# Designing an antibody Fv against a DUF2218 domain-containing protein

Target, a DUF2218 domain-containing protein from Actinomycetes: MTNTATATVATTAAPRYAKQLASHLGRRSEIKEIGEDIAIVLTVGECRLHSTPEALELTATADTEEDLKTVTRVVGSHLERFGQRNELAVDWNY

Starting Fv, with heavy (HC) and light (LC) chains each numbered sequentially: VH: QVQLQQSGDDLVKPGASVKLSCKASGYTFDDDLFDWIKQRPGQGLEWIGRIIPGFGWIYYNEIFKGKATLTVDISSSTAYIQLSSLSSEDSAVYFCARGNILNPRMEYWGQGTSVTVSS VL: DIQMTQSPASLSASVGETVTITCRTSGDVRGYVAWYQQKQGKSPQLLVYNANKLADGVPSRFSGSGSVTQYTLKISSLQPEDFGNYYCQHYRPLPPTFGGGTKVEIK

Predicted structure:
Amino acid sequence: MTNTATATVATTAAPRYAKQLASHLGRRSEIKEIGEDIAIVLTVGECRLHSTPEALELTATADTEEDLKTVTRVVGSHLERFGQRNELAVDWNY
Amino acid sequence: QVQLQQSGDDLVKPGASVKLSCKASGYTFDDDLFDWIKQRPGQGLEWIGRIIPGFGWIYYNEIFKGKATLTVDISSSTAYIQLSSLSSEDSAVYFCARGNILNPRMEYWGQGTSVTVSS
Amino acid sequence: DIQMTQSPASLSASVGETVTITCRTSGDVRGYVAWYQQKQGKSPQLLVYNANKLADGVPSRFSGSGSVTQYTLKISSLQPEDFGNYYCQHYRPLPPTFGGGTKVEIK
């Protein structure tokens, strides 16, 4: 059973933020490159990062709603910290 | 290098409470967690609960609800466990362990605190 | 909750022998299994995580394997410092649970 949440983060620096997320979370996690996408494989779930010229698109998945909450809160808070100077906000659709 | 320094051993009377501490060296990362584990003499390991300071999340093993209370002081990077209404079954070594919320294996362990409940 | 059934409960072996310890899980834990070593009077230490990854500083004579509901820890060419207790543990989903332990003794 898979639970999914998505977010679209408006930015012209999507590849840089995707690399920052992958570098930070990849210290303890498996990183997969799927074409131009990056998938961060976590114990509690997975987050797929897709860069466009205008946005970083996030897709989080997990086996339970509790684990999905963990993935989205942690990925979102790190991305918001990385993009603090540009007032990045991550709003998840569940 | 991560080190977890636990408080000293305690001898306590039945019915009392005790509060044990676990200080992490340096500051806790946002996604770090503390686990507490009980080991009675000659017995295996039993998970008590988990606290995640960065998000304020606390999880308990159901059998320890009402017995254990987990708290944290973020400014000192110190986790606490309070054990209430102590009985002889609470006599054990209590370990803290540190892991990461996204990959929650117990990577670093404290030295353990021995609690002895005298009858 | 997922139960971890660890076997054997104890074993005796000589230095230089190879031993294997097994854990079975009551549900699929997707390889999120750790192994810990605990020497008498000491705290546990992580040996293996994610079923088959060695923790930093762990000798290569330790190896883990397994998938789904069956996991093993292998200790090749046993050394004197390897005698002690070993525990498996899953850490997904909550609550994490431990196996009952395996005491490895010198023969």

All structures and binding outcomes here are computed predictions, with no experiments behind them.

## Round 1

With HC F55→W and HC N103→E, the design is predicted to bind worse than the starting Fv, which remains the reference. HC F55, in CDR-H2, lies against target R73 and V74, while HC N103, in CDR-H3, hydrogen-bonds to target R28, S29 and T43. Both replacements are larger and may fit poorly, but the variant cannot be placed reliably enough to tell.

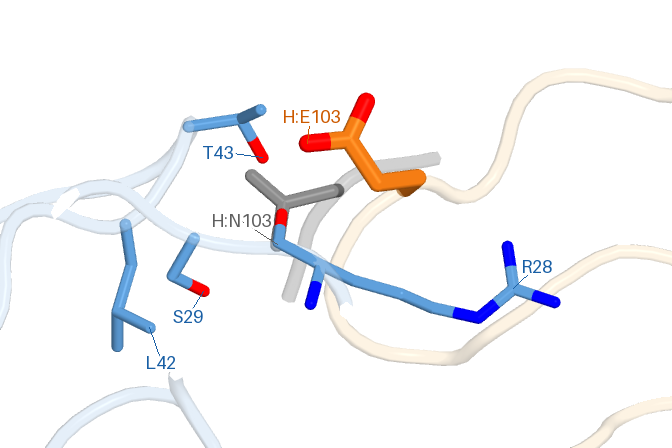
HC N103→E beside target R28, S29 and T43, with the old side chain gray, the new one orange and target residues blue. In every panel, a dashed line is a polar contact in that particular model; the text follows the consensus of the predictions, so the two can differ.

## Round 2

HC N103→T and LC L94→T together are expected to enhance affinity, and this design becomes the reference. HC T103 trades the asparagine's network for a hydrogen bond to target R28. In CDR-L3, where leucine made no lasting contact, LC T94 hydrogen-bonds to target D67 through both side chain and backbone. A hydroxyl suits that carboxylate, though the two changes cannot be credited separately.

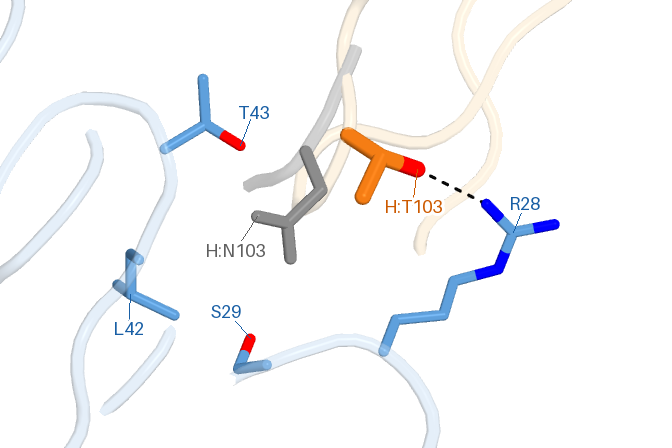
HC N103→T with target R28, S29 and T43.

## Round 3

Combining HC E107→K with LC R92→K makes predicted binding much weaker, and no reliable pose emerges. In the reference, HC E107 forms a salt bridge with target R28, and LC R92 forms one with target D63. Reversing the first charge plausibly repels the target arginine, although the shorter lysine at LC 92 may also contribute.

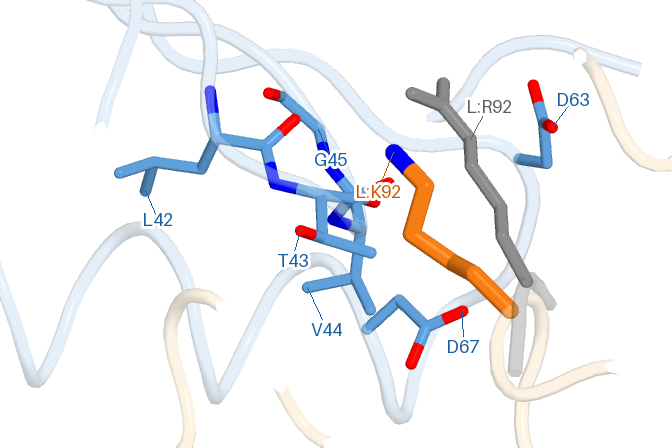
LC R92→K laid onto the reference pose, near target T43, V44 and D63.

## Round 4

The variant with HC F55→A, HC T103→S and HC E107→D is predicted to bind more weakly. HC A55 contacts target R73, where the ring rested on target S77. HC S103 only grazes target T43, and neither it nor HC D107 keeps its bond to target R28. All three side chains shrink, so lost reach is a reasonable explanation.

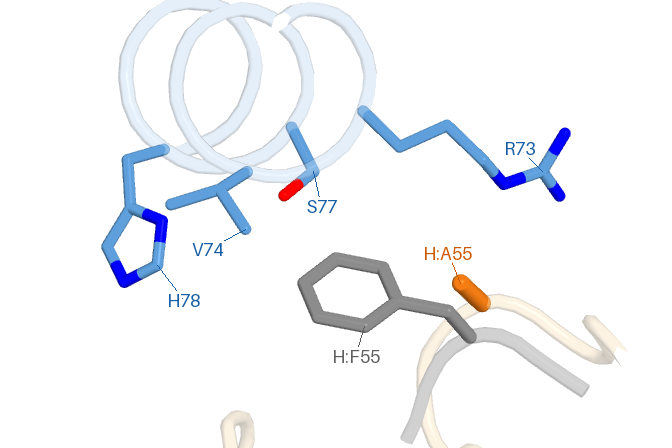
HC F55→A with target R73, V74, S77 and H78.

## Round 5

HC F55→K alone is expected to reduce affinity sharply, leaving the pose uncertain. It removes the ring from target S77 and puts a positive charge by a helix carrying target R73 and R81. Since the tryptophan and alanine variants also fell short, this site may prefer a medium-sized, uncharged ring.

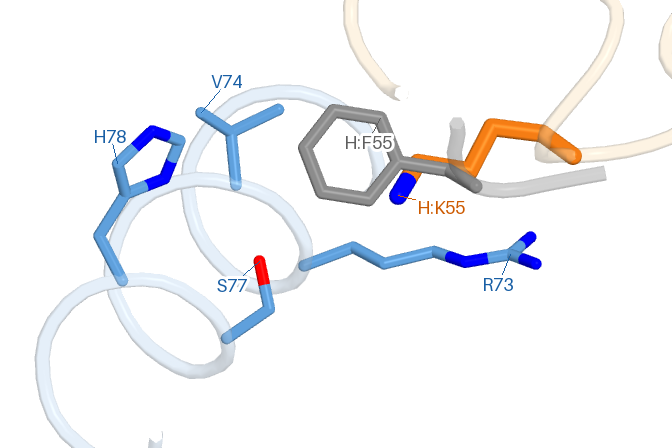
HC F55→K with target R73, V74, S77 and H78.

## Round 6

After HC L102→E, the design is predicted to bind far worse and has no dependable pose. This CDR-H3 leucine nestles against target L25 and R28, with its backbone bonded to target T43. Even with an arginine nearby, burying a carboxylate in a largely nonpolar site is probably costly.

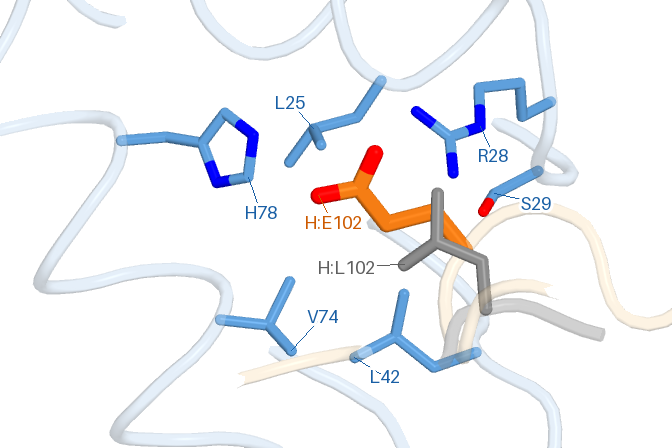
HC L102→E among target L25, R28, L42 and V74.

## Round 7

Predicted binding is weaker with HC T103→G and LC V33→L. Glycine gives up the hydrogen bond to target R28 and hardly meets target T43. LC 33, in CDR-L1, has no persistent target contact with either residue. The missing threonine is the more visible loss, but an indirect light-chain effect remains possible.

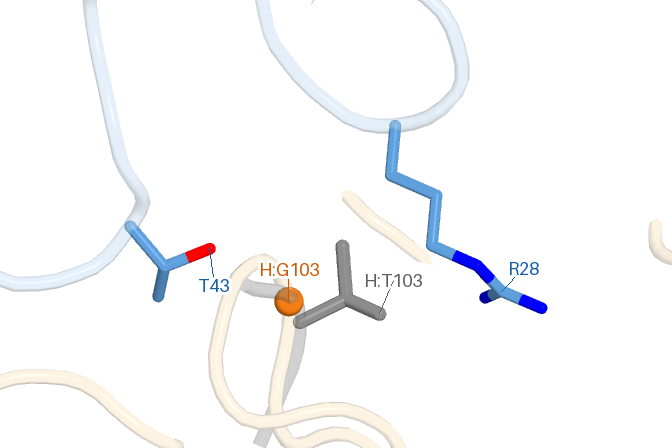
HC T103→G with target R28 and T43.

## Round 8

HC L102→F, LC Y91→N and LC R92→H yield a design predicted to bind much more weakly, with its placement unresolved. A rigid ring replaces the leucine against target L25, while both CDR-L3 residues that cover target T43 become smaller. Crowding, lost packing or the missing salt bridge to target D63 could each be responsible.

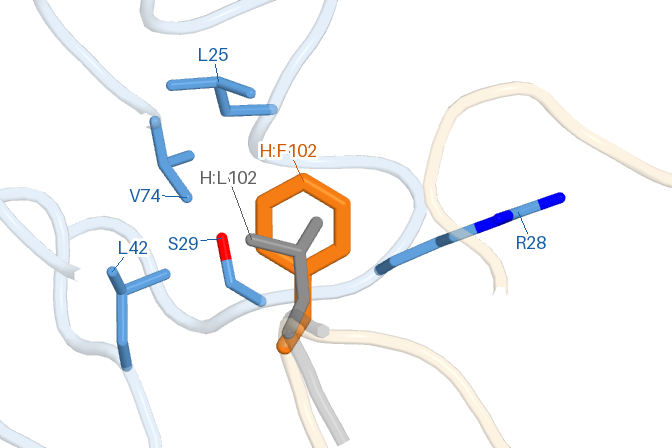
HC L102→F among target L25, R28, L42 and V74.

## Round 9

HC N100→D, HC P104→G and LC N52→D leave predicted binding about the same, so the reference stays. In CDR-H3, HC D100 turns packing against target R28 into a salt bridge, while HC G104 loses most of the proline's contact with target T43. HC T103 exchanges its bond to target R28 for a backbone bond to target T43. LC 52 stays out of contact. Gains and losses may simply cancel.

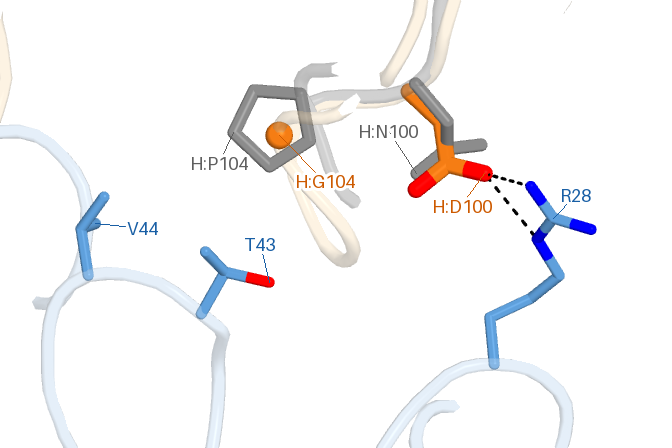
HC N100→D and HC P104→G with target R28, T43 and V44.

## Round 10

With HC P104→N, the design is predicted to bind more tightly and becomes the reference. Proline packed against target T43 alone, whereas asparagine also reaches target V44. The backbones of HC L102 and HC T103 gain hydrogen bonds to target T43, and HC R105 no longer sits close to the like-charged target R28, though HC T103 loses its bond there. Similar backbone bonds appeared with glycine, so removing proline may free the loop, with asparagine adding the packing that glycine lacks.

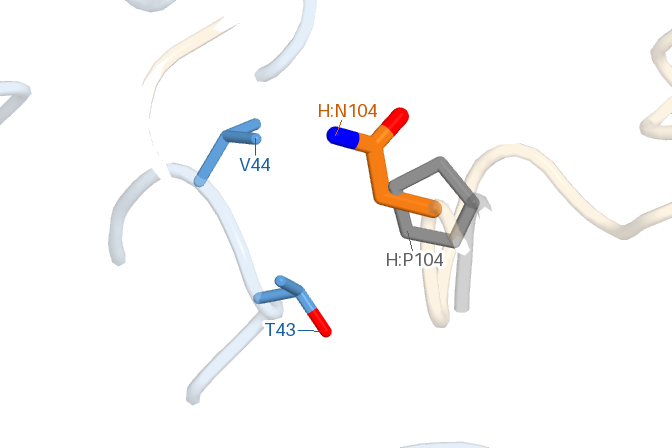
HC P104→N with target T43 and V44.

## Round 11

HC D31→Y with LC R92→W is expected to reduce affinity greatly. In CDR-H1, a hydrogen bond to target H78 gives way to ring packing. LC W92 covers target T43, V44 and D63 but lacks the arginine's hydrogen bond and salt bridge. HC L102 and LC T94 each lose a backbone bond too, suggesting that the added bulk disturbs neighboring contacts.

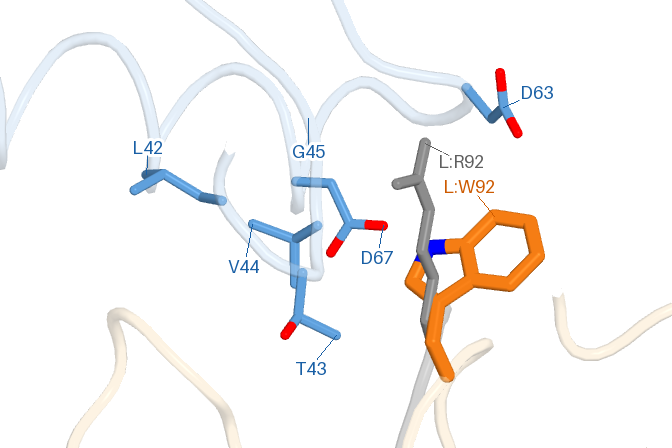
LC R92→W with target T43, V44, D63 and D67.

## Round 12

Given HC D31→T, LC R92→T and LC P93→L, predicted binding is much stronger, and the design becomes the reference. The new residues make only glancing contacts: HC T31 with target H78, LC T92 with target T43 and V44, and LC L93 with target V44 and D67. The salt bridges to target D63 disappear. However, the unchanged HC F29 now packs against target H24, R27 and R28. The benefit may be indirect, with the altered loops letting this CDR-H1 ring settle onto the helix.

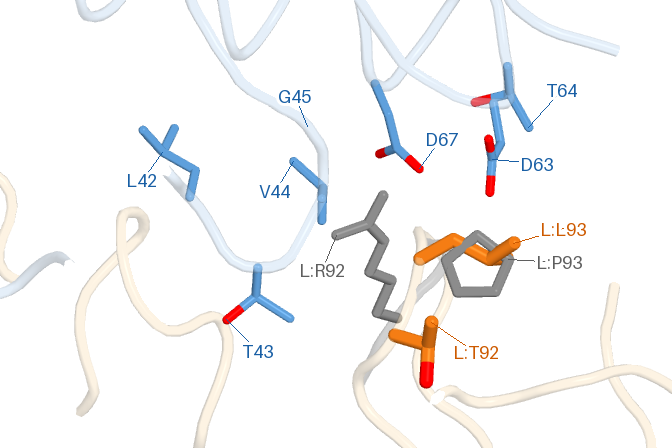
LC R92→T and LC P93→L with target T43, V44, D63 and D67.

## Round 13

The single change HC N100→S is predicted to make the design bind far worse. Asparagine packs against target R28, which serine scarcely reaches, and the contacts of HC F55 and HC W57 rearrange along the other helix. Because similarly sized aspartate was tolerated in round 9, side-chain length seems important here.

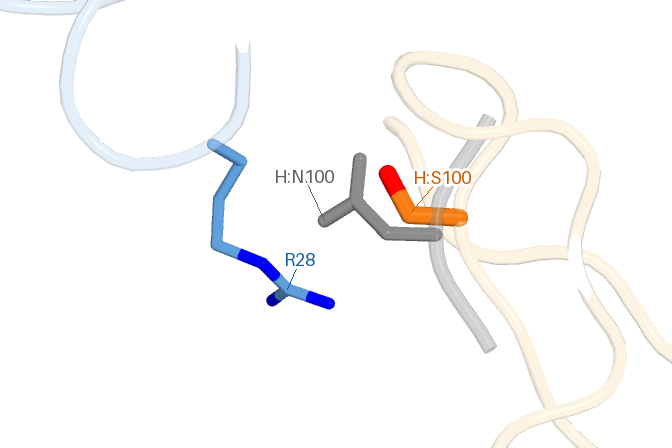
HC N100→S with target R28.

## Round 14

HC F29→Q, LC R30→H and LC Y32→N weaken predicted binding greatly. HC Q29 only brushes target R27 and R28, losing the ring's broad contact. In CDR-L1, LC H30 drops the arginine's hydrogen bond to the target T43 backbone, although LC N32 still packs on that residue. The pose shifts, perhaps because both chains lose a foothold at once.

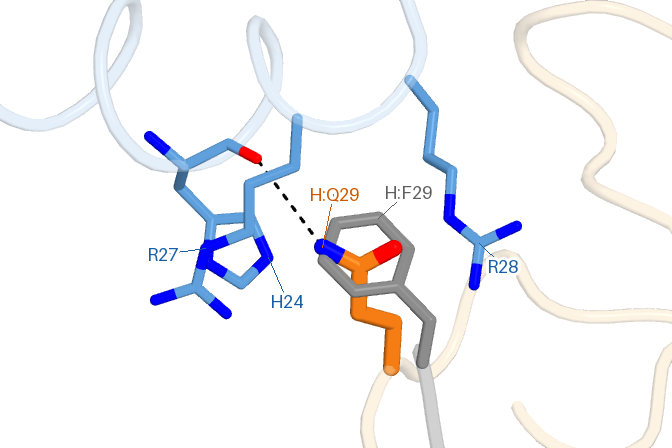
HC F29→Q with target H24, R27 and R28.

## Round 15

LC L93→P leaves predicted binding essentially unchanged, and the reference keeps leucine. Either residue makes only faint contact near target D67, and a restored salt bridge from LC R30 to target D63 brings no net benefit. This reversal suggests that the gain in round 12 comes from HC T31, LC T92 or both.

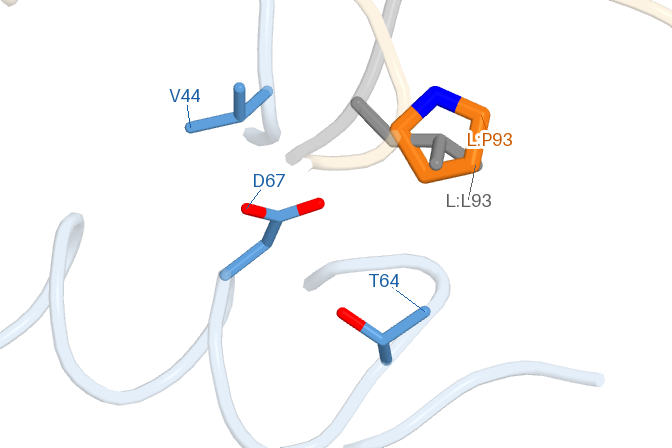
LC L93→P with target V44, T64 and D67.

## Round 16

HC T103→D is expected to reduce affinity. Aspartate keeps the backbone bond to target T43, and both it and HC E107 gain salt bridges to target R28. Yet HC R105 comes close to that same arginine, and HC N104 stops packing on target T43. These costs may outweigh the new charge pairs.

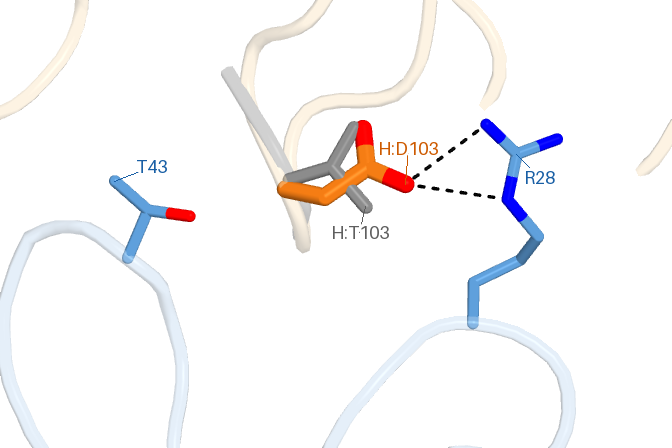
HC T103→D with target R28 and T43.

## Round 17

Pairing HC F29→Y with LC T94→K gives a design predicted to bind much more weakly. Tyrosine keeps target R27 and R28 but loses target H24. Lysine forms a salt bridge with target E66 at the expense of both hydrogen bonds to target D67, and HC Y59 loses its bonds to target T70 and R73. One charge pair apparently cannot make up for these losses, though either change could drive the result.

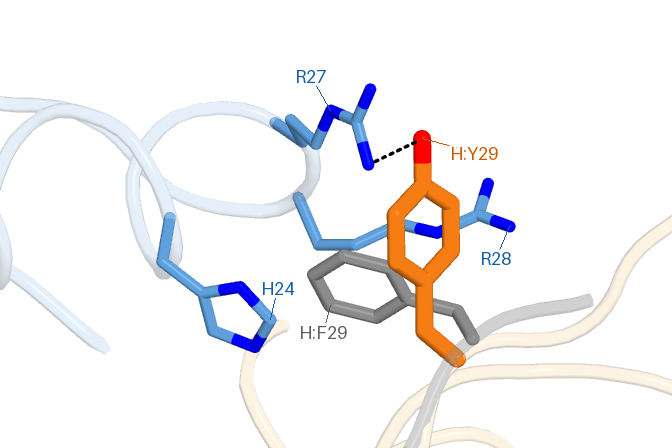
HC F29→Y with target H24, R27 and R28.

## Round 18

With HC T103→V, predicted binding is far weaker. Valine has nearly the same shape and keeps the backbone bond to target T43. Elsewhere, HC Y59 loses its bond to target R73 and HC E107 gains a salt bridge to target R28. These contacts do not explain so large a drop, though threonine's combination of branching and polarity may matter.

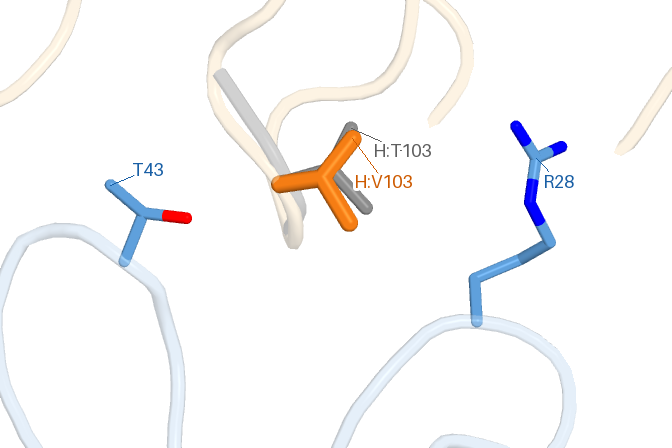
HC T103→V with target R28 and T43.

## The resulting design

The best design is the one from round 12, with a confidently modelled interface and much stronger predicted binding than the start. It carries HC D31→T, HC N103→T, HC P104→N, LC R92→T, LC P93→L and LC L94→T.

Its sequence: VH: QVQLQQSGDDLVKPGASVKLSCKASGYTFDTDLFDWIKQRPGQGLEWIGRIIPGFGWIYYNEIFKGKATLTVDISSSTAYIQLSSLSSEDSAVYFCARGNILTNRMEYWGQGTSVTVSS VL: DIQMTQSPASLSASVGETVTITCRTSGDVRGYVAWYQQKQGKSPQLLVYNANKLADGVPSRFSGSGSVTQYTLKISSLQPEDFGNYYCQHYTLTPPTFGGGTKVEIK

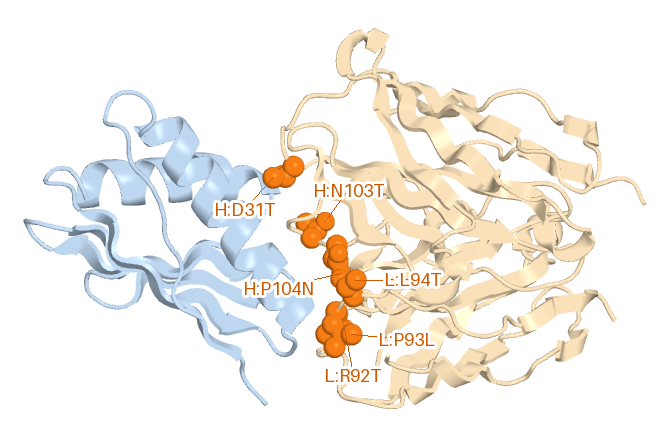
The whole final complex, with the target pale blue, the binder pale orange and side chains that differ from the start as orange spheres.

## What this target wants

The predictions favor a CDR-H3 that links the helix carrying target R28 to the loop at target T43. That calls for a side chain at HC 100 long enough to reach target R28, and leucine at HC 102 against target L25 and L42. Threonine at HC 103 and asparagine at HC 104 hold the target loop through backbone bonding and packing, respectively.

Around this center, the models favor phenylalanine at HC 29 against target H24, R27 and R28. The aromatic HC F55, HC W57 and HC Y59 line the helix from target T70 to R81, where HC D30 adds a salt bridge. On the light chain, LC R30 and LC Y32 meet target T43, and the small, polar LC T94 bonds to target D67. Threonines at HC 31 and LC 92 are favored as a pair, while LC 93 accepts leucine or proline.

The predictions argue against lysine at HC 55, glutamate at HC 102, serine at HC 100, aspartate or valine at HC 103, and paired bulky rings at HC 31 and LC 92. Added salt bridges repeatedly fail to improve predicted binding, so close packing and well-placed hydrogen bonds appear to be the better guide.